# Mutating an antibody Fv against a T9SS sorting domain

An arginine on one strand of the target met loops from both chains of the starting antibody Fv. That target was a T9SS type A sorting domain-containing protein from Phaeodactylibacter sp. All structures and binding outcomes here were computed predictions, with nothing measured experimentally.

Target: MQTIKPPIEQAKRGKQAAELRISPNPARELLTVILPDHLTTGQLELYDMQGRQILQRTLVSQRSEVRLPGVQGVYIVMIYTSDSNLLHRQLLVIQ

Starting Fv: VH: QVQLVQSGAEVKKPGASVKVSCKASGYTFTNYFINWVRQAPGQGLEWIGVIRPKNDNIWLDQKFKDRVTITVDKSTSTAYMELSSLRSEDTAVYYCARTTPPLEGFDYWGQGTLVTVSS VL: EIVLTQSPATLSLSPGERATLSCRASESVLDNGINYLNWFQQKPGQPPKLLIHAGSFLHSGVPSRFSGSGSGTDFTLTISSLEPEDFAVYFCQQSVNNIYTFGGGTKVEIK

The predicted pose of the binder on its target:
């Protein structure tokens, strides 16, 4: 018998407006990430529009500042829990 | 170079099961999702399900939920899809495909495995 | 759950002509600034090939004659001037949730 882990029904992708915040957007050099109230750790990944991972950062507090690459463009930011469950994904413009 | 290589064609009778393998190479296996998609002859694409190898999270199309098992073996960078209780309408080419994490596009596909279900 | 409807089912065109392919989603695929709508090309006997992601972004190595437009529920793939290798079937696919769907496809065939 094979065990199937069901997907987490709570909208990992859609429930972020009230709890998780990323600012500013557009951004220049720094991105502020505020995790949901109950979380103090997480992972941030930044991707370009070709799907290449540009950077990865371990978030070690509820509020973190992340230095962004100096290349202007459109990016995707992904935020995960420490156990790799997706918390948030969002378009990010770097100017 | 990213490559997904699938097991060979299968001929099965109704009621049997089939297990298709998909061996990945050229990238860090646990960083990407593996999807299974099928295409009946002359028909469009039908998504079956996806697994995240990093944590074994699985999402399935509801129509396959009771008949499909998707697994990975991280030590061999291989994904598997098993479809049980086969019917003639399950005759199709079965593909594995890698999902790009941020956009969930299927950027690399296996060559396909033809599964024929006939009496 | 999200149904993707592609039209027309078949386009019969000549090399050099402009092709316009439509994909309509039953629910919006826009989430947090990203349109989770992808376009694929498939030739007989081959797996699909990713052309466009996020509604309008060309995948690496895809010729600039391909372009994607639209947002939310209505999307268009345009081939500005058909080359012989562009006669194929084109699919849209949504990825806004962990449950993905494909459109029925548009076959672009030589007139």
């Amino acid at each position: 018998m094979q065990t199937i882990k069901p997907p987490i029904e709570q909208a990992k992708r859609g429930k972020q407006a009230a709890e998780l915040r990323i600012s500013p957007n557009p951004a220049r050099e720094l991105l502020t990430v505020i995790l949901p109230d109950h979380l103090t750790t997480g992972q941030l990944e930044l991707y370009d529009m070709q799907g290449r991972q540009i950077l990865q950062r371990t978030l070690v507090s509820q509020r973190s500042e992340v230095r962004l690459p100096g290349v202007q463009g459109v990016y995707i930011v992904m935020i995960y829990t420490s156990d790799s469950n997706l918390l948030h994904r969002q378009l990010l413009v770097i100017q | 170079q990213v490559q997904l290589v699938q097991s060979g064609a299968e001929v099965k009778k109704p009621g049997a099961s089939v297990k298709v393998s998909c061996k990945a190479s050229g990238y860090t296996f646990t960083n990407y999702f593996i999807n299974w998609v099928r295409q009946a002859p002359g028909q469009g694409l039908e998504w079956i399900g996806v697994i995240r190898p990093k944590n074994d999270n699985i999402w399935l199309d509801q129509k396959f939920k009771d008949r499909v098992t998707i697994t990975v073996d991280k030590s061999t960078s291989t994904a598997y899809m098993e479809l049980s209780s086969l019917r003639s309408e399950d005759t199709a080419v079965y593909y594995c495909a890698r999902t790009t994490p941020p956009l969930e596009g299927f950027d690399y596909w296996g060559q396909g495995t033809l599964v024929t279900v006939s009496s | 759950e999200i149904v993707l409807t592609q039209s027309p089912a078949t386009l019969s065109l000549s090399p050099g002509e402009r092709a316009t392919l439509s994909c309509r989603a039953s629910e919006s695929v826009l989430d947090n600034g990203i349109n989770y709508l992808n376009w694929f090309q498939q030739k007989p006997g081959q797996p699909p090939k990713l052309l466009i992601h996020a509604g309008s972004f060309l995948h690496s190595g895809v010729p600039s004659r391909f372009s994607g437009s639209g947002s939310g529920t209505d999307f268009t793939l345009t081939i500005s001037s058909l080359e012989p290798e562009d006669f194929a079937v084109y699919f849209c696919q949504q990825s806004v949730n962990n449950i993905y769907t494909f459109g029925g496809g548009t076959k672009v065939e030589i007139k």

Numbering runs sequentially along each chain. Binder residues are marked HC (heavy chain) or LC (light chain), and unmarked residues, such as that arginine, R89, belong to the target. Each candidate was compared with the parent sequence, the best design up to that point.

## LC N98W

LC N98, in CDR-L3, only grazed R13. With tryptophan there, predicted binding was unchanged, and the mutation was dropped. The indole lay against L86 while HC K54 left S84, possibly an even trade.

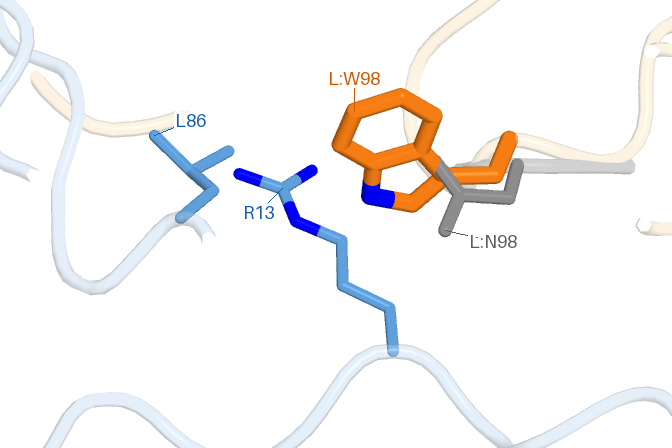
LC N98W near R13 and L86, with the old binder laid onto the new pose, the old side chain gray, the new orange and target residues blue. Only one of the repeated predictions is pictured each time, with dashes for its possible hydrogen bonds; the text goes by what most predictions agree on, which may be fewer bonds.

## HC I58T/G105A

HC I58, in CDR-H2, rested against I4, whereas HC G105, in CDR-H3, had no consistent target contact. Mutating both gave a predicted gain, and this candidate became the parent sequence. The threonine hardly reached I4 and the alanine found no partner, so contacts did not explain the gain.

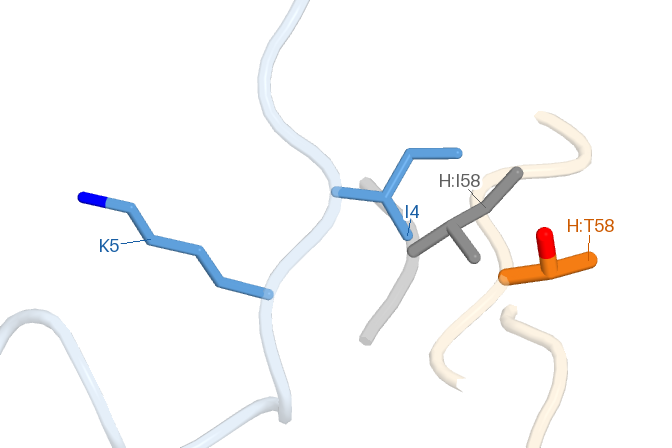
HC I58T beside I4 and K5.

## HC W59T

HC W59, in CDR-H2, covered K5, P6 and P7 and hydrogen-bonded to the K5 backbone. With threonine the modelled interface improved, and the mutation was carried forward. Of those contacts, only packing against K5 remained. The binder shifted, bringing HC L103 onto G51 and LC H53 onto M49 while losing hydrogen bonds to Q50. The bulky indole may have prevented a better overall fit.

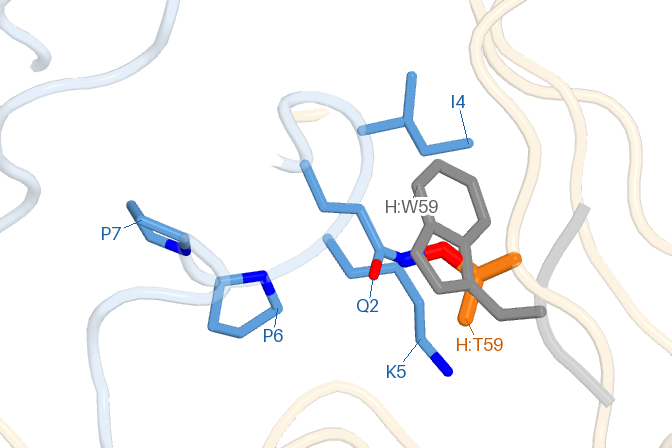
HC W59T with K5, P6 and P7.

## HC T59G/LC N97I

This pair removed the HC T59 side chain, which touched K5, and replaced LC N97, a CDR-L3 residue brushing P6 and Q10. Predicted binding was reduced, so the parent sequence stood. Glycine made no lasting contact, and isoleucine only skimmed K12. Lost packing or a looser backbone could have been responsible, but neither mutation was tested alone.

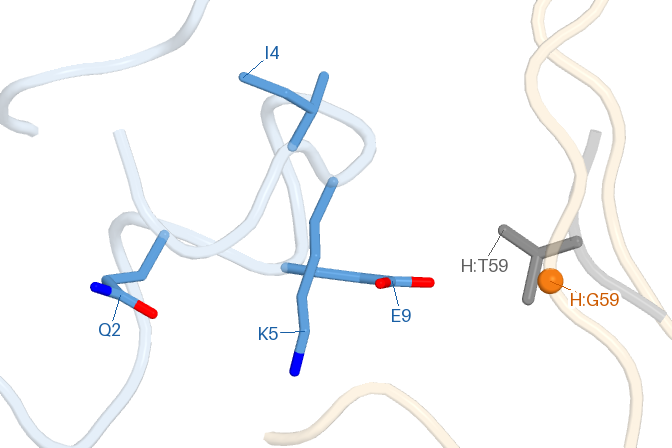
HC T59G near I4, K5 and E9.

## LC D31W

In CDR-L1, LC D31 formed a salt bridge with R13. Tryptophan produced a large predicted loss and was discarded. Its ring settled against A11 and K12 in a shifted pose, but this packing apparently could not replace the charge pair.

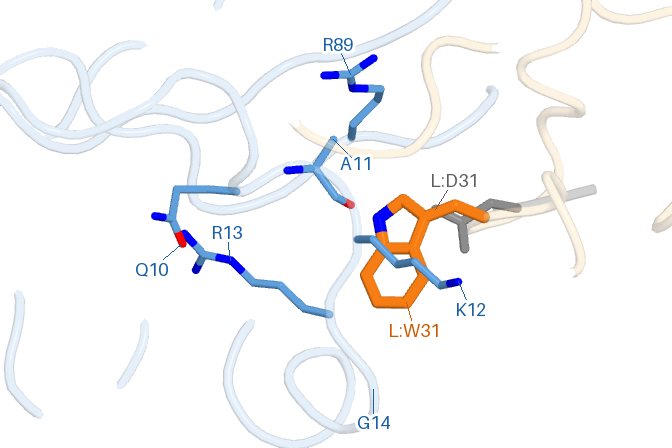
LC D31W among A11, K12, R13 and R89.

## HC L103N

HC L103, in CDR-H3, lay against M49 and G51. Asparagine was predicted to destabilize the complex, and leucine stayed. The amide made only glancing contact with M49 and I76, probably because a polar group suited that hydrophobic patch poorly.

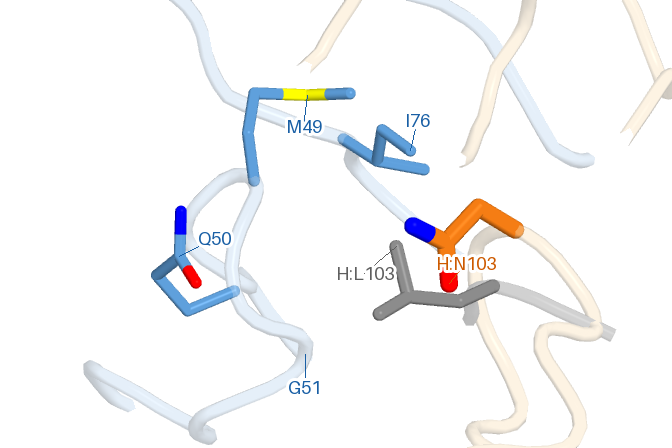
HC L103N with M49, G51 and I76.

## HC F33Q/T58S

HC F33, in CDR-H1, had no regular target partner, and HC T58 just reached Q2. Changing both left predicted binding about level, and neither mutation was kept. Glutamine came to rest on Q2 while serine stayed clear of the target, suggesting an exchange of minor contacts.

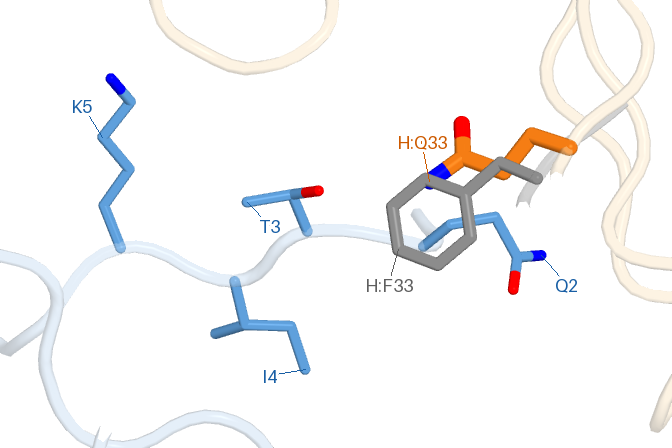
HC F33Q near Q2, T3, I4 and K5.

## LC Y36S/V96G

LC Y36, in CDR-L1, leaned on R89 and hydrogen-bonded to it, while LC V96, in CDR-L3, brushed Q10. Shrinking both was expected neither to help nor to hurt, and the parent sequence remained. Serine scarcely reached R89, and glycine grazed R13. A backbone hydrogen bond to R89 passed from HC P101 to HC P102, so CDR-H3 may have held the arginine adequately without the tyrosine.

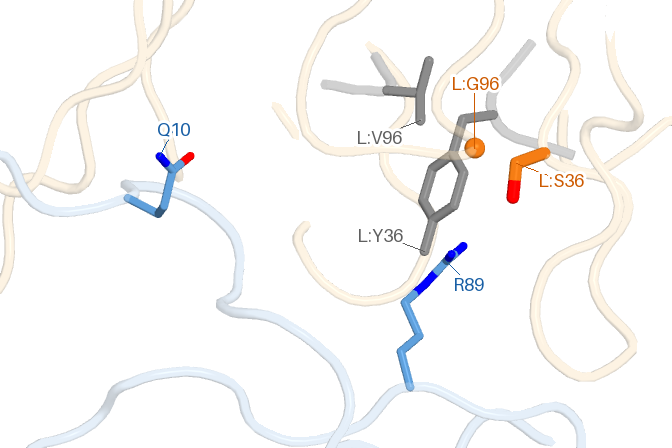
LC Y36S/V96G with Q10 and R89.

## LC N32L

LC N32, in CDR-L1, hydrogen-bonded to the R89 backbone, lay against Q90 and paired its own backbone with that of L91. With leucine, the modelled interface deteriorated sharply, and the candidate was set aside. The Q90 and L91 contacts survived, but the bond to R89 did not. The amide had probably anchored the loop to this strand, which a hydrocarbon side chain could not do in the same way.

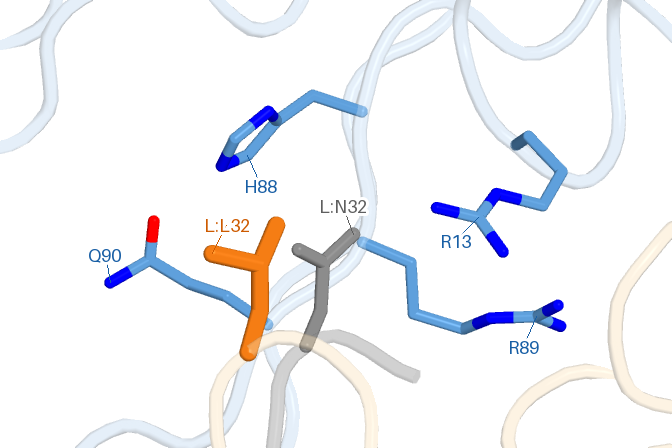
LC N32L beside H88, R89 and Q90.

## LC Y100M

Methionine replaced LC Y100, a CDR-L3 residue resting on K5. The result was a predicted loss, so tyrosine was retained. Methionine had no persistent contact, and CDR-H3 gave up some interactions with R89. The rigid ring may have supported both the lysine's aliphatic stem and the neighbouring loop.

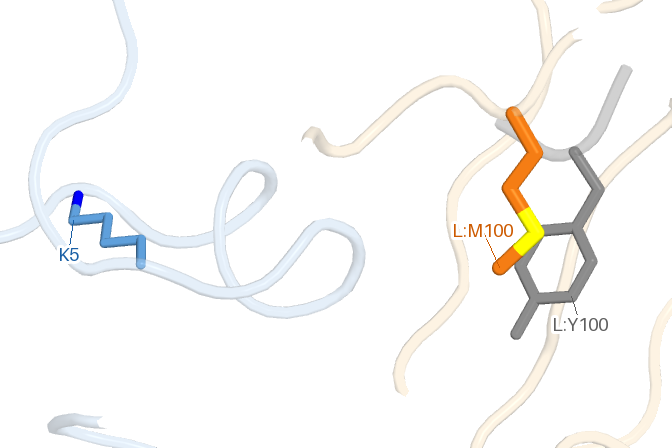
LC Y100M and K5.

## HC T58I

HC T58, in marginal contact with Q2, was returned to isoleucine. Predicted binding was unchanged, and threonine stayed. Isoleucine did not engage the target, although LC L58 and LC S60 regained backbone hydrogen bonds to Q50. This hinted that HC G105A had driven the earlier paired gain, though HC W59T had since altered the surroundings.

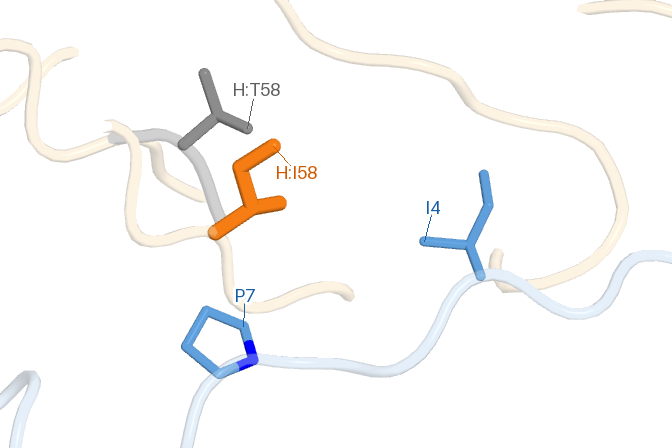
HC T58I near I4 and P7.

## LC G33P

LC G33, in CDR-L1, lightly touched L91. Proline was predicted to destabilize the complex greatly and was not adopted. Its ring pressed on L91, but the pose moved and CDR-H3 lost contacts with R89 and G51. The turn may have needed a backbone conformation that proline could not take.

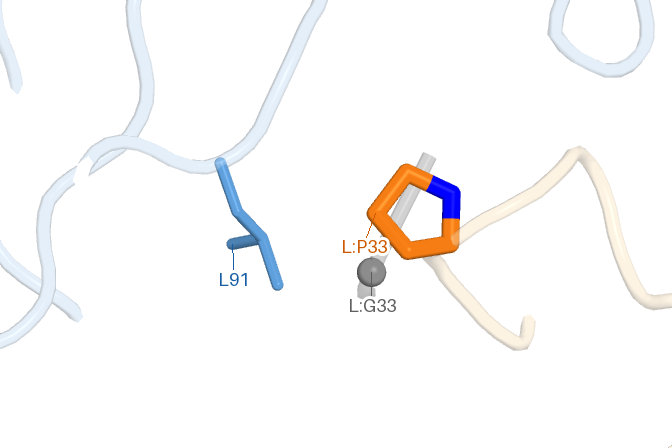
LC G33P beside L91.

## LC F57H/L58Y

In CDR-L2, LC F57 covered M49 and V74, and LC L58 skimmed Q50. The double mutation was expected to hurt and was dropped. Histidine kept M49 but lost V74, while tyrosine still only skimmed Q50. A smaller, more polar ring plausibly fitted the hydrophobic patch less well, although the two effects were not separated.

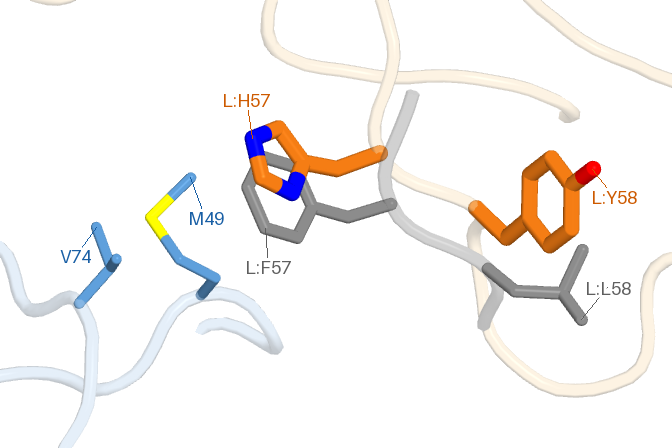
LC F57H/L58Y with M49 and V74.

## LC D31Y

Tyrosine took the place of LC D31, the salt-bridge partner of R13. Predicted binding was reduced, leaving the parent sequence in place. The ring merely brushed R89. Both aromatic replacements had removed the negative charge, the likeliest shared cause of their losses.

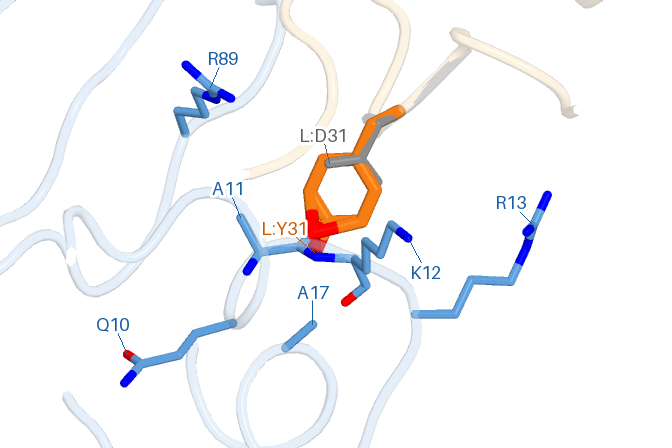
LC D31Y among K12, R13 and R89.

## HC T59S/P101S

HC T59 touched K5, and the backbone of HC P101, in CDR-H3, hydrogen-bonded to R89. Serine at both positions made no appreciable difference to predicted binding, and the pair was not kept. Neither serine held the target, HC P102 left I76, and LC Y36 lost its bond to R89. The contacts did not explain this tolerance.

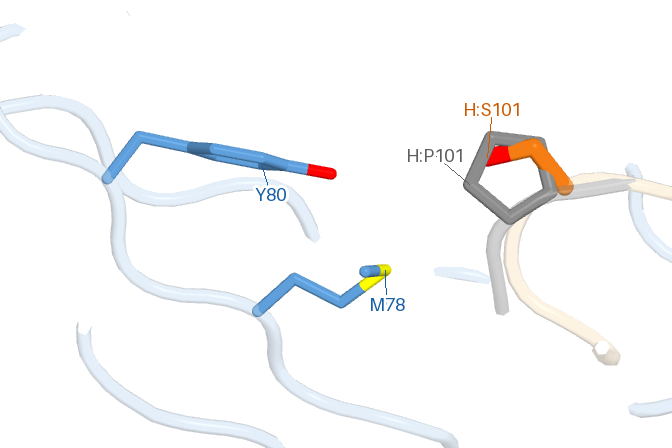
HC P101S near M78 and Y80.

## LC G33V

LC G33, at the edge of contact with L91, became valine. A large predicted loss followed, and glycine stayed. The complex could not be modelled reliably, so no new contacts could be assigned. Together with proline, valine suggested that this turn depended on glycine's small size or backbone freedom.

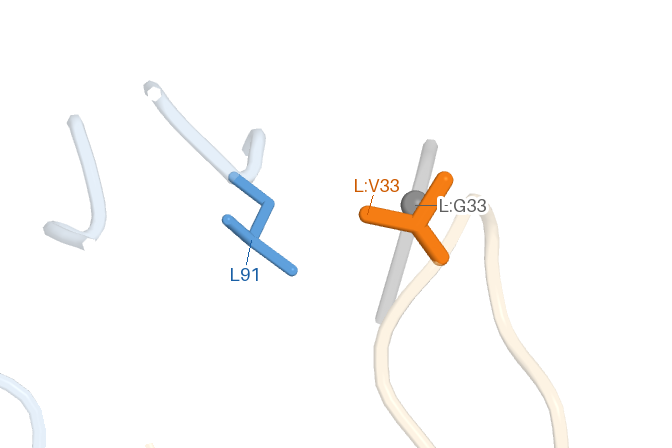
LC G33V and L91.

## HC E104L

HC E104, in CDR-H3, lay along R89 and formed a salt bridge with it. Leucine improved predicted binding and entered the parent sequence. It still rested on R89, and in the shifted pose HC R52 reached I8 and HC L103 reached I76, although LC I34 and LC H53 lost some packing. Burying a carboxylate may have cost more than this salt bridge returned, whereas leucine could cover the arginine without that penalty.

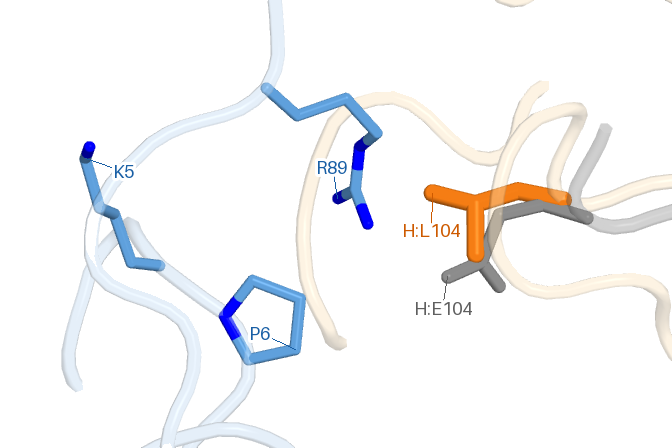
HC E104L with K5, P6 and R89.

## The resulting design: HC I58T/W59T/E104L/G105A

The best design kept the original LC. Its predicted binding was greatly improved over the start, and its interface was modelled with confidence.

Final Fv: VH: QVQLVQSGAEVKKPGASVKVSCKASGYTFTNYFINWVRQAPGQGLEWIGVIRPKNDNTTLDQKFKDRVTITVDKSTSTAYMELSSLRSEDTAVYYCARTTPPLLAFDYWGQGTLVTVSS VL: EIVLTQSPATLSLSPGERATLSCRASESVLDNGINYLNWFQQKPGQPPKLLIHAGSFLHSGVPSRFSGSGSGTDFTLTISSLEPEDFAVYFCQQSVNNIYTFGGGTKVEIK

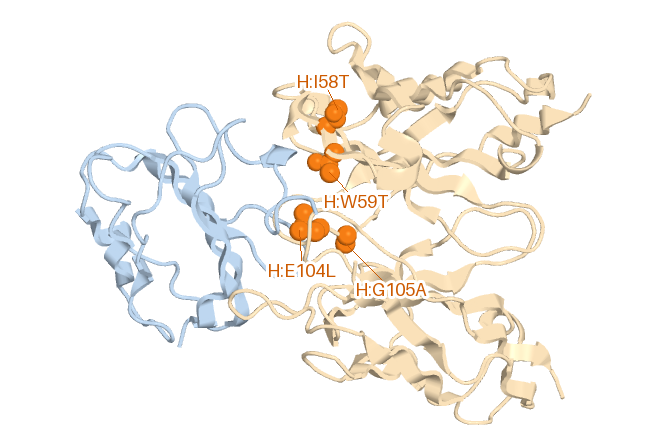
The final complex, with the target pale blue, the binder pale orange and the side chains of HC I58T/W59T/E104L/G105A as orange spheres.

## What this target wants from a binder

The predictions favored a precisely shaped CDR-L1 along the strand from R89 to L91: an amide at LC N32 for the target backbone, glycine at LC G33, and an acid at LC D31, although its bridge to R13 was not seen in the final model. Replacing these residues caused the largest predicted losses.

They also favored nonpolar CDR-H3 side chains, with HC L103 on M49 and I76 and HC L104 on R89. HC P102 on Y47, I76 and M78, and LC I34 on I76, Q90 and L91, extended this surface but were never varied. Threonine was preferred to tryptophan at HC 59, and tyrosine to methionine at LC 100. Phenylalanine probably suited LC 57, beside M49.

The changes to avoid were bulk or rigidity in the CDR-L1 turn and polar side chains facing the M49 patch. Charge had to be judged by position, since the predictions preferred an acid near R13 but a leucine against R89.